# Redesigning a Nanobody Against Thioredoxin

The target was thioredoxin from a fungus of uncertain classification. Thioredoxins are small proteins that reduce disulfide bonds in other proteins through a conserved WCGPC motif.

Target sequence: MVKVLSTKKEWDELYDSGAKIAVDFFAEWCGPCKFISPYFAELSEKYPDITFVKIDVDSDELGPVAEELGISAMPTFKVFHKKKQVSELVGASKDKLKDLVDSLHSHE

The binder was a nanobody, a single antibody domain of 115 residues.

Starting binder sequence: QVQLQESGGGLVQAGGSLRLSCAASGSSVSLYTTTWYRQAPGKQREWVATMKPDGTTEYASSVEGRFTLSRDNAKNTVYLQMNSLKPEDTAVYYCNLTDEFVYYWGQGTQVTVSS

The predicted pose of the binder on its target:
Amino acid sequence: MVKVLSTKKEWDELYDSGAKIAVDFFAEWCGPCKFISPYFAELSEKYPDITFVKIDVDSDELGPVAEELGISAMPTFKVFHKKKQVSELVGASKDKLKDLVDSLHSHE
Amino acid sequence: QVQLQESGGGLVQAGGSLRLSCAASGSSVSLYTTTWYRQAPGKQREWVATMKPDGTTEYASSVEGRFTLSRDNAKNTVYLQMNSLKPEDTAVYYCNLTDEFVYYWGQGTQVTVSS
């Protein structure tokens, strides 16, 4: 299940929880983002131990968070666990996204 | 993986020229469609010019005949030569690289054209 975050508070609470998080950084003008988004949602159904969220880089509150995280390409996927970034993927590759999510799933 | 750096902006008098650079690292610029956009304060982003991987170029009607794209593969850079500049060309200019899988952008370079 994939939620589009809208506030910094939502992000901070999720990040500070230490959960396994997969983030899809996107924009509405990004064609490759639209291509991969359904697959990201499909993966969310298969990994209940991971919280899947989306962040719109044009969001008033979360755009600055995306900038602080160094987002300069889209789609960018970042995975977090225990309050740190575990890995990332740039680009709309289904195979690589699956591998990214698998690596987070297995992360201790 | 790909990093973009725009440069070459500055202050110039109307009728003058500037050459903007979009330098890429991490991959060859020739593999992507390169697009220049510009945005003036309080205005929507405006498309300026596009170069496809095969070198085919396209320009907005507002700049056609004045702006020219070129590419230097050895320097991994696409250039936007801007001639006969007008005050209405004042904006932050952004370079984007894209293919069917990814959209990259840089931080932009300021161009200011005084009358």
């Amino acid at each position: 299940m994939v939620k589009v975050l809208s506030t910094k508070k939502e992000w901070d609470e999720l990040y500070d929880s230490g959960a396994k998080i997969a983030v899809d950084f996107f924009a509405e003008w990004c064609g490759p983002c639209k291509f991969i988004s359904p697959y990201f949602a499909e993966l969310s159904e298969k990994y209940p131990d991971i919280t899947f969220v989306k962040i719109d880089v044009d969001s008033d509150e979360l755009g600055p968070v995306a900038e602080e995280l160094g987002i300069s390409a889209m789609p960018t996927f970042k995975v977090f666990h225990k309050k740190k970034q575990v890995s990332e993927l740039v680009g709309a590759s289904k195979d690589k996204l699956k591998d990214l999510v698998d690596s987070l799933h297995s992360h201790e | 993986q790909v990093q973009l750096q725009e440069s070459g902006g500055g202050l110039v008098q109307a009728g003058g020229s500037l050459r903007l650079s979009c330098a890429a690292s991490g991959s060859s610029v020739s593999l992507y469609t390169t697009t220049w956009y510009r945005q003036a304060p309080g205005k929507q982003r405006e498309w300026v010019a596009t170069m496809k991987p095969d070198g085919t170029t396209e320009y907005a009607s507002s700049v056609e005949g004045r702006f020219t794209l070129s590419r230097d593969n050895a320097k991994n850079t696409v250039y936007l030569q801007m001639n006969s500049l007008k005050p209405e060309d004042t904006a932050v200019y952004y370079c984007n690289l894209t293919d069917e899988f990814v959209y990259y952008w840089g931080q932009g370079t300021q161009v200011t054209v005084s009358s």

Every structure and every binding outcome here was computed; nothing was measured.

The site on the target centered on W29 and C30, in a loop, and G31 and P32, at the start of a helix. Around them lay the loop I71 to P75, the strand residue V90, and G91 and A92. Most of this surface was nonpolar, with exposed backbone available for hydrogen bonds; D58 added a negative charge at the edge.

The binder met it mainly through its third loop, CDR3. In the starting model, binder Y103 lay against target W29, Y104 against A73 and V90, and V102 against G91. W105, a framework residue just after the loop, covered I71 to M74. The backbones of F101, Y103 and W105 hydrogen-bonded to those of A92, M74 and S72.

## 1. E100->P

E100 sat in CDR3 and made only slight contact with target P32. This mutation exchanged a charged, flexible side chain for a rigid, nonpolar one. Predicted binding was essentially unchanged, so the parent sequence stayed as it was. P100 made the same slight contact with P32, which suggests that this position mattered little.

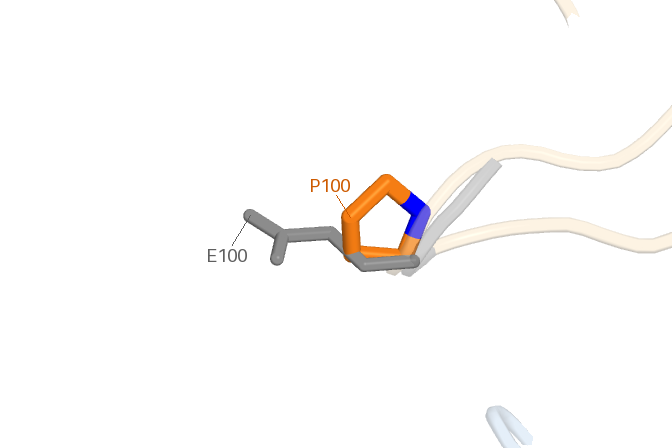
Close-up of E100->P, old side chain gray and new one orange, with no target residue near enough to be drawn. These views use one predicted model apiece and draw its polar contacts as dashes; some don't hold up in repeat predictions, and the text doesn't count them.

## 2. D99->N, E100->D, Y104->N

D99 and E100 both grazed P32, while Y104 lay against A73 and V90. All three mutations were in CDR3. The variant was predicted to bind more weakly, and the parent sequence was kept. Its modelled placement was too uncertain to describe new contacts. Replacing an aromatic ring with a small polar group at 104 may have cost nonpolar contact, though the three changes cannot be separated.

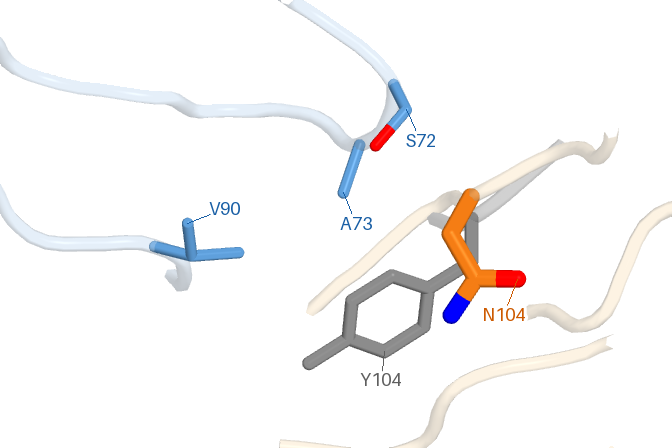
Close-up of Y104->N, with target residues S72, A73 and V90.

## 3. E100->T, Y103->N, Y104->F

Here E100 changed again, along with two neighboring tyrosines: Y103, against W29, and Y104, against A73 and V90. Weaker binding was predicted for this step too, leaving the parent sequence in place. No reliable arrangement emerged for the new side chains. Polar N103 was perhaps a poor partner for the W29 surface, but the trio was tested only together.

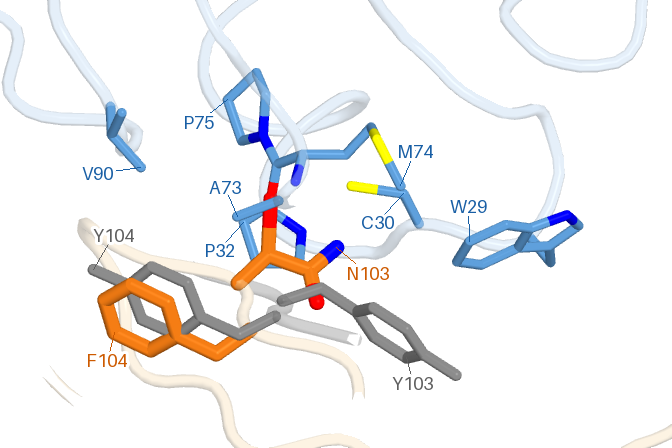
Close-up of Y103->N and Y104->F, with target residues including W29, C30, A73, M74 and V90.

## 4. D99->N, Y103->F, Y104->G

Y103 kept its aromatic ring but lost its hydroxyl, Y104 lost its whole side chain, and D99, near P32, lost its charge. The parent sequence survived this step as well: the variant was predicted to bind more weakly. Its contacts could not be modelled with confidence. Glycine has no side chain with which to cover A73 and V90, a plausible but unisolated reason.

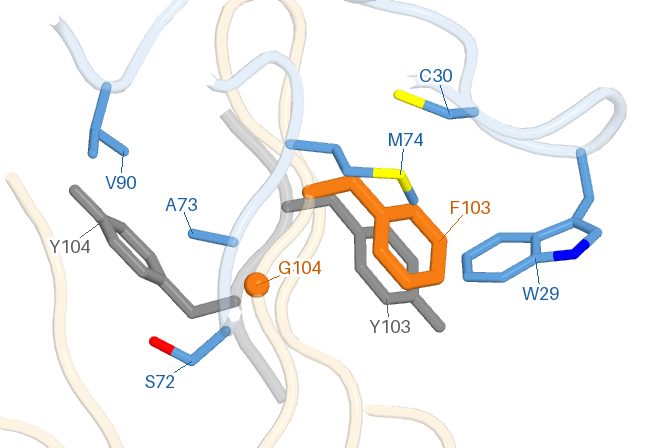
Close-up of Y103->F and Y104->G, with target residues including W29, C30, A73, M74 and V90.

## 5. Y104->L

This step changed Y104 alone, replacing the ring that rested on A73 and V90 with a branched, nonpolar side chain. The variant was predicted to bind more weakly, so the parent sequence did not change. The model gave no dependable position for L104. Since leucine is also nonpolar, the tyrosine's ring or hydroxyl probably contributed something that greasiness alone did not replace.

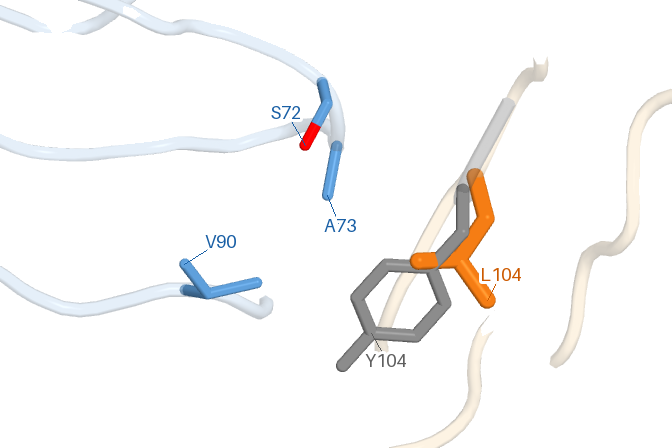
Close-up of Y104->L, with target residues S72, A73 and V90.

## 6. K52->Y, T56->I, Y103->L

K52 and T56 were in CDR2 and had no lasting contact with the target. Y103 lay against W29, with its backbone bonded to M74. Together, these mutations gave a variant predicted to bind more tightly, and it became the new parent sequence. L103 touched both W29 and C30 and kept the backbone bond, while W105 also reached W29. Compact, nonpolar leucine may suit this patch, but Y52 and I56 could have helped without touching the target.

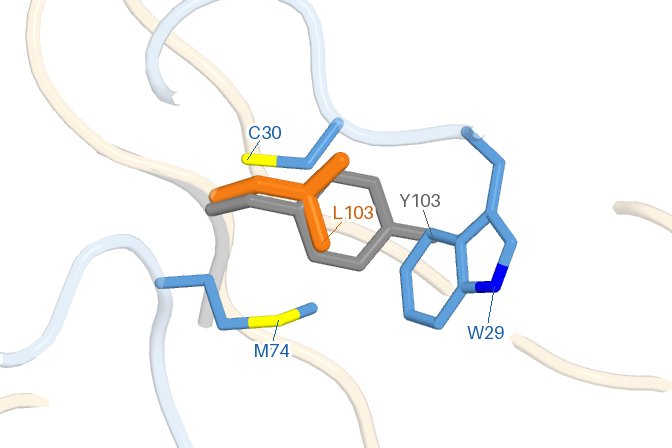
Close-up of Y103->L, with target residues W29, C30 and M74.

## 7. T98->V, L103->I, Y104->R

T98, in CDR3, brushed P32. L103 covered W29 and C30, and Y104 now rested on A73. The mutations made 98 nonpolar, moved the branch point at 103 and put a positive charge at 104. This variant was predicted to bind much more weakly, and the parent sequence was retained. No trustworthy pose was available. A charged arginine beside nonpolar A73 is one possible cause, among three changes.

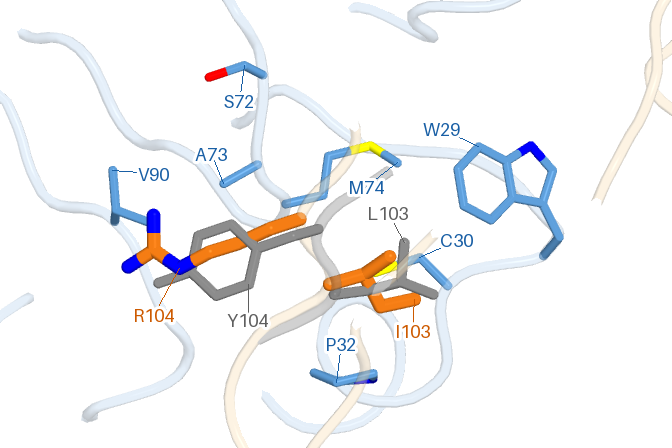
Close-up of L103->I and Y104->R, with target residues including W29, C30, P32, A73 and M74.

## 8. T98->V, V102->M, L103->E

The same change at 98 came with two others: V102, which lay against G91, became longer, and L103, on W29 and C30, became negatively charged. Much weaker binding was predicted, so the parent sequence held. The new contacts could not be resolved. Charge at 103 probably fitted poorly against a largely nonpolar patch, although the step did not isolate it.

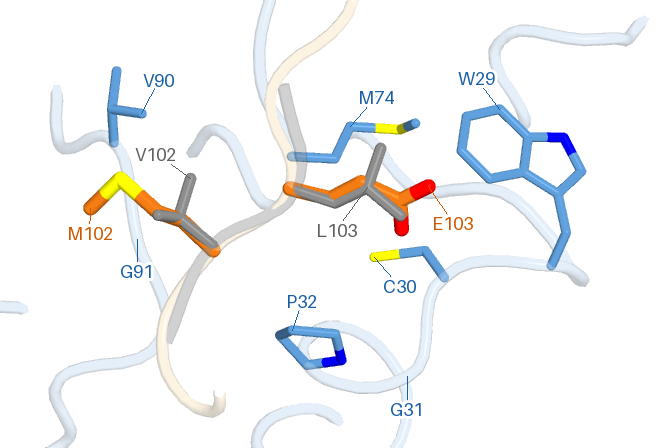
Close-up of L103->E and V102->M, with target residues including W29, C30, P32, V90 and G91.

## 9. T98->E

T98 was changed alone, from a short polar side chain that just touched P32 to a longer, negatively charged one. The variant was predicted to bind more tightly and became the parent sequence. The side chain of E98 hydrogen-bonded to the backbone of G31 and lay against P32, and binder N96 now touched W29. Glutamate's extra length and polarity likely made the new bond possible.

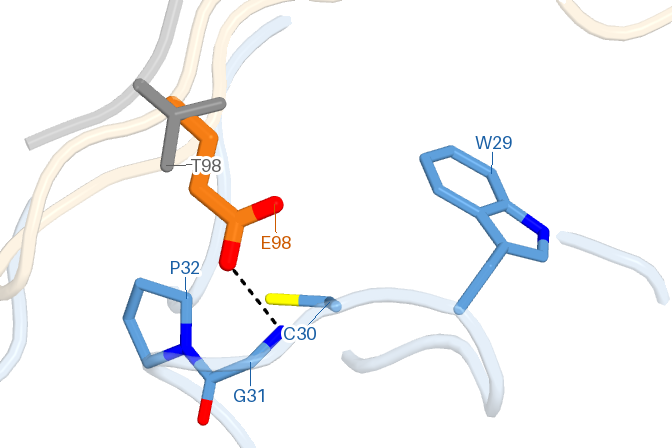
Close-up of T98->E, with target residues W29, C30, G31 and P32.

## 10. N96->G, F101->R, L103->V

N96 touched W29, F101 held A92 through its backbone, and L103 covered W29 and C30. The three mutations removed a side chain, added a positive charge and shortened a nonpolar group. The result was predicted to bind much more weakly, and the parent sequence remained. R101 reached F35 and A92, V103 still met W29 and C30, and binder R45 formed a salt bridge with D58. Yet E98 lost its bond to G31 and G96 touched nothing, losses that may have outweighed the gains.

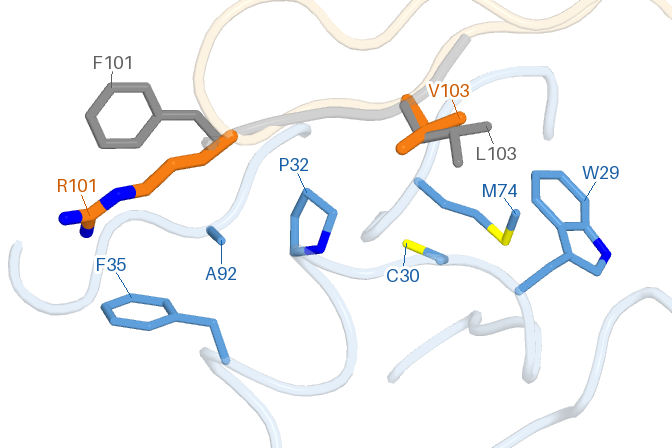
Close-up of L103->V and F101->R, with target residues including W29, C30, F35, M74 and A92.

## 11. L103->F

Only L103 changed, its compact side chain on W29 and C30 giving way to a larger aromatic ring. This single mutation was predicted to bind much more weakly; the parent sequence stood. F103 kept W29 and the backbone bond to M74 but lost C30. N96 and W105 no longer touched W29, and E98 lost its bond to G31. The bulkier ring perhaps disturbed its neighbors.

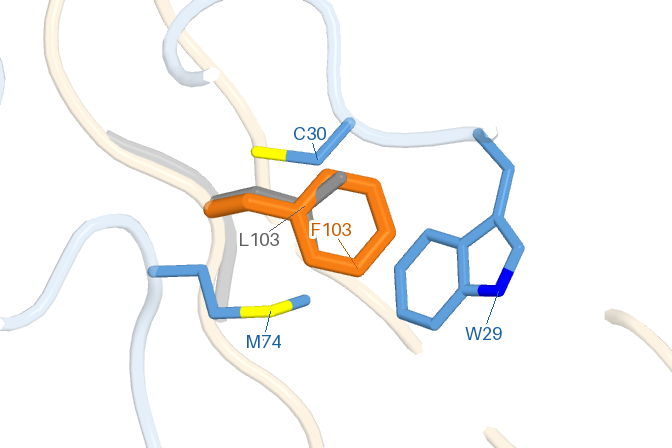
Close-up of L103->F, with target residues W29, C30 and M74.

## 12. E98->Q, E100->T, L103->Q

E98 bonded to the backbone of G31, E100 grazed P32, and L103 covered W29 and C30. Two charges were removed, and position 103 became polar. The variant was predicted to bind much more weakly, so the parent sequence carried on. Its pose was too unsure to read. Polar glutamine in place of leucine may have weakened the nonpolar contact, but the loss cannot be assigned to one mutation.

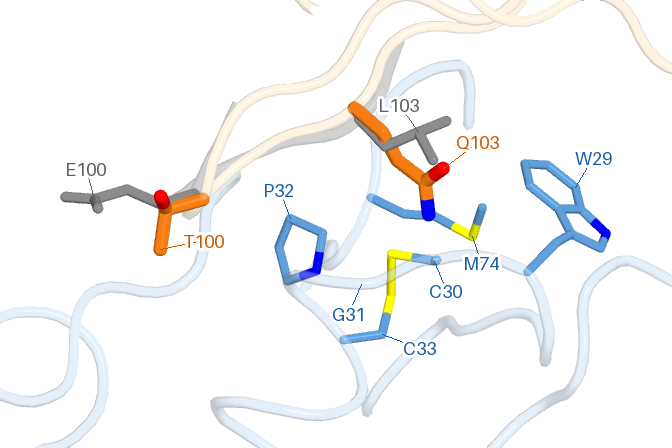
Close-up of L103->Q and E100->T, laid onto the earlier design's pose, with target residues including W29, C30, G31, P32 and M74.

## 13. V102->M, L103->N, Y104->W

V102 made light contacts around V90 and G91, L103 covered W29 and C30, and Y104 rested on A73. Predicted binding was weaker, and the parent sequence was not replaced. The main contacts survived: M102 met V90 and G91, N103 kept its partners and its backbone bond, and W104 stayed on A73. Binder Y37 even gained a hydrogen bond to the backbone of W29. The contacts therefore do not explain the loss.

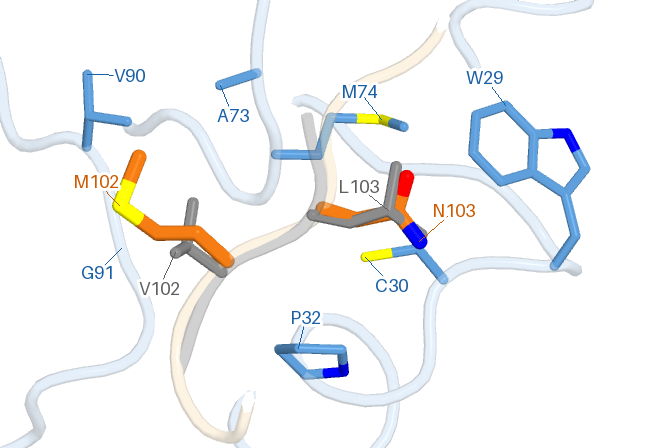
Close-up of L103->N and V102->M, with target residues including W29, C30, M74, V90 and G91.

## 14. T33->K, P53->V, N96->S

T33 in CDR1 and P53 in CDR2 had no lasting target contact, while N96 touched W29. The variant was predicted to bind more tightly and became the parent sequence. K33 and V53 still made no lasting contact, and S96 lost the one to W29. Nothing in the contacts accounts for the gain, and the three mutations were not tested apart.

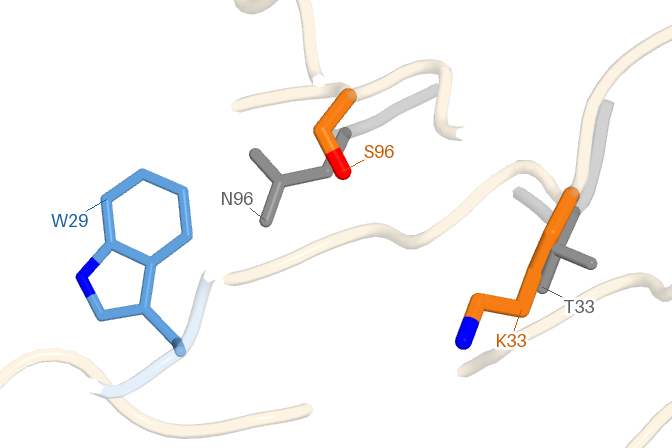
Close-up of N96->S and T33->K, with target residue W29.

## 15. T57->L, D99->N, E100->P

T57, in CDR2, was clear of the target; D99 and E100 grazed P32. These mutations removed two negative charges and added a nonpolar side chain. Predicted binding was about the same, so the parent sequence was left alone. L57 remained clear of the target, and N99 and P100 still only grazed P32, which fits the small effect.

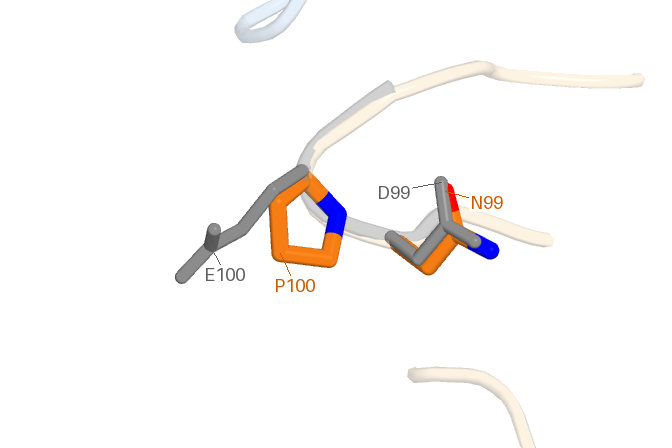
Close-up of E100->P and D99->N, with no target residue near enough to be drawn.

## 16. I56->T, E98->T, L103->Y

I56 had no lasting target contact, E98 bonded to G31 and lay against P32, and L103 covered W29 and C30. All three positions returned to their starting residues. The variant was predicted to bind much more weakly, and the parent sequence was kept. T98 lost its contacts, Y103 kept W29 but not C30, and W105 lost W29. Losing the glutamate's hydrogen bond probably contributed.

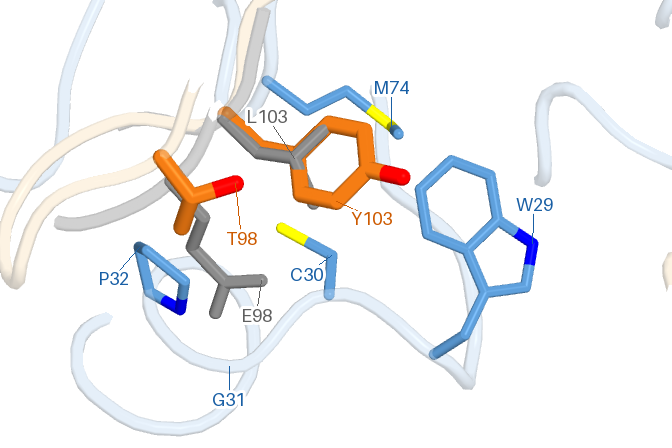
Close-up of L103->Y and E98->T, with target residues including W29, C30, G31, P32 and M74.

## What this target wants from a binder

The best design overall was the parent sequence from step 14, which carried T33->K, K52->Y, P53->V, T56->I, N96->S, T98->E and Y103->L. It was predicted to bind far more tightly than the start, with moderate confidence in its modelled interface.

Final binder sequence: QVQLQESGGGLVQAGGSLRLSCAASGSSVSLYKTTWYRQAPGKQREWVATMYVDGITEYASSVEGRFTLSRDNAKNTVYLQMNSLKPEDTAVYYCSLEDEFVLYWGQGTQVTVSS

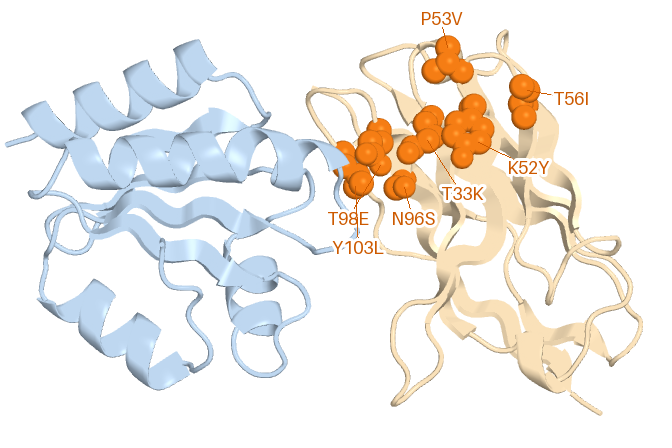
The whole final complex, target pale blue and binder pale orange, with side chains that differ from the start shown as orange spheres.

The predictions favored a compact, nonpolar side chain at 103, against W29 and C30. Leucine did best there; phenylalanine alone was much worse, and polar, charged or other nonpolar replacements appeared only in losing groups. At 98 they favored glutamate, which bonded to the backbone of G31 and met P32; that gain was isolated.

Tyrosine was the safest choice at 104, beside A73. Leucine alone weakened predicted binding, and every other replacement came in a losing group. W105, never varied, covered W29 and the 71 to 74 loop, so keeping it is prudent. The backbone bonds from 101, 103 and 105 also recurred in the best model, which argues for preserving the loop's shape.

Positions 99 and 100 tolerated asparagine and proline. The changes at 33, 52, 53, 56 and 96 accompanied gains, but their separate effects remain unknown.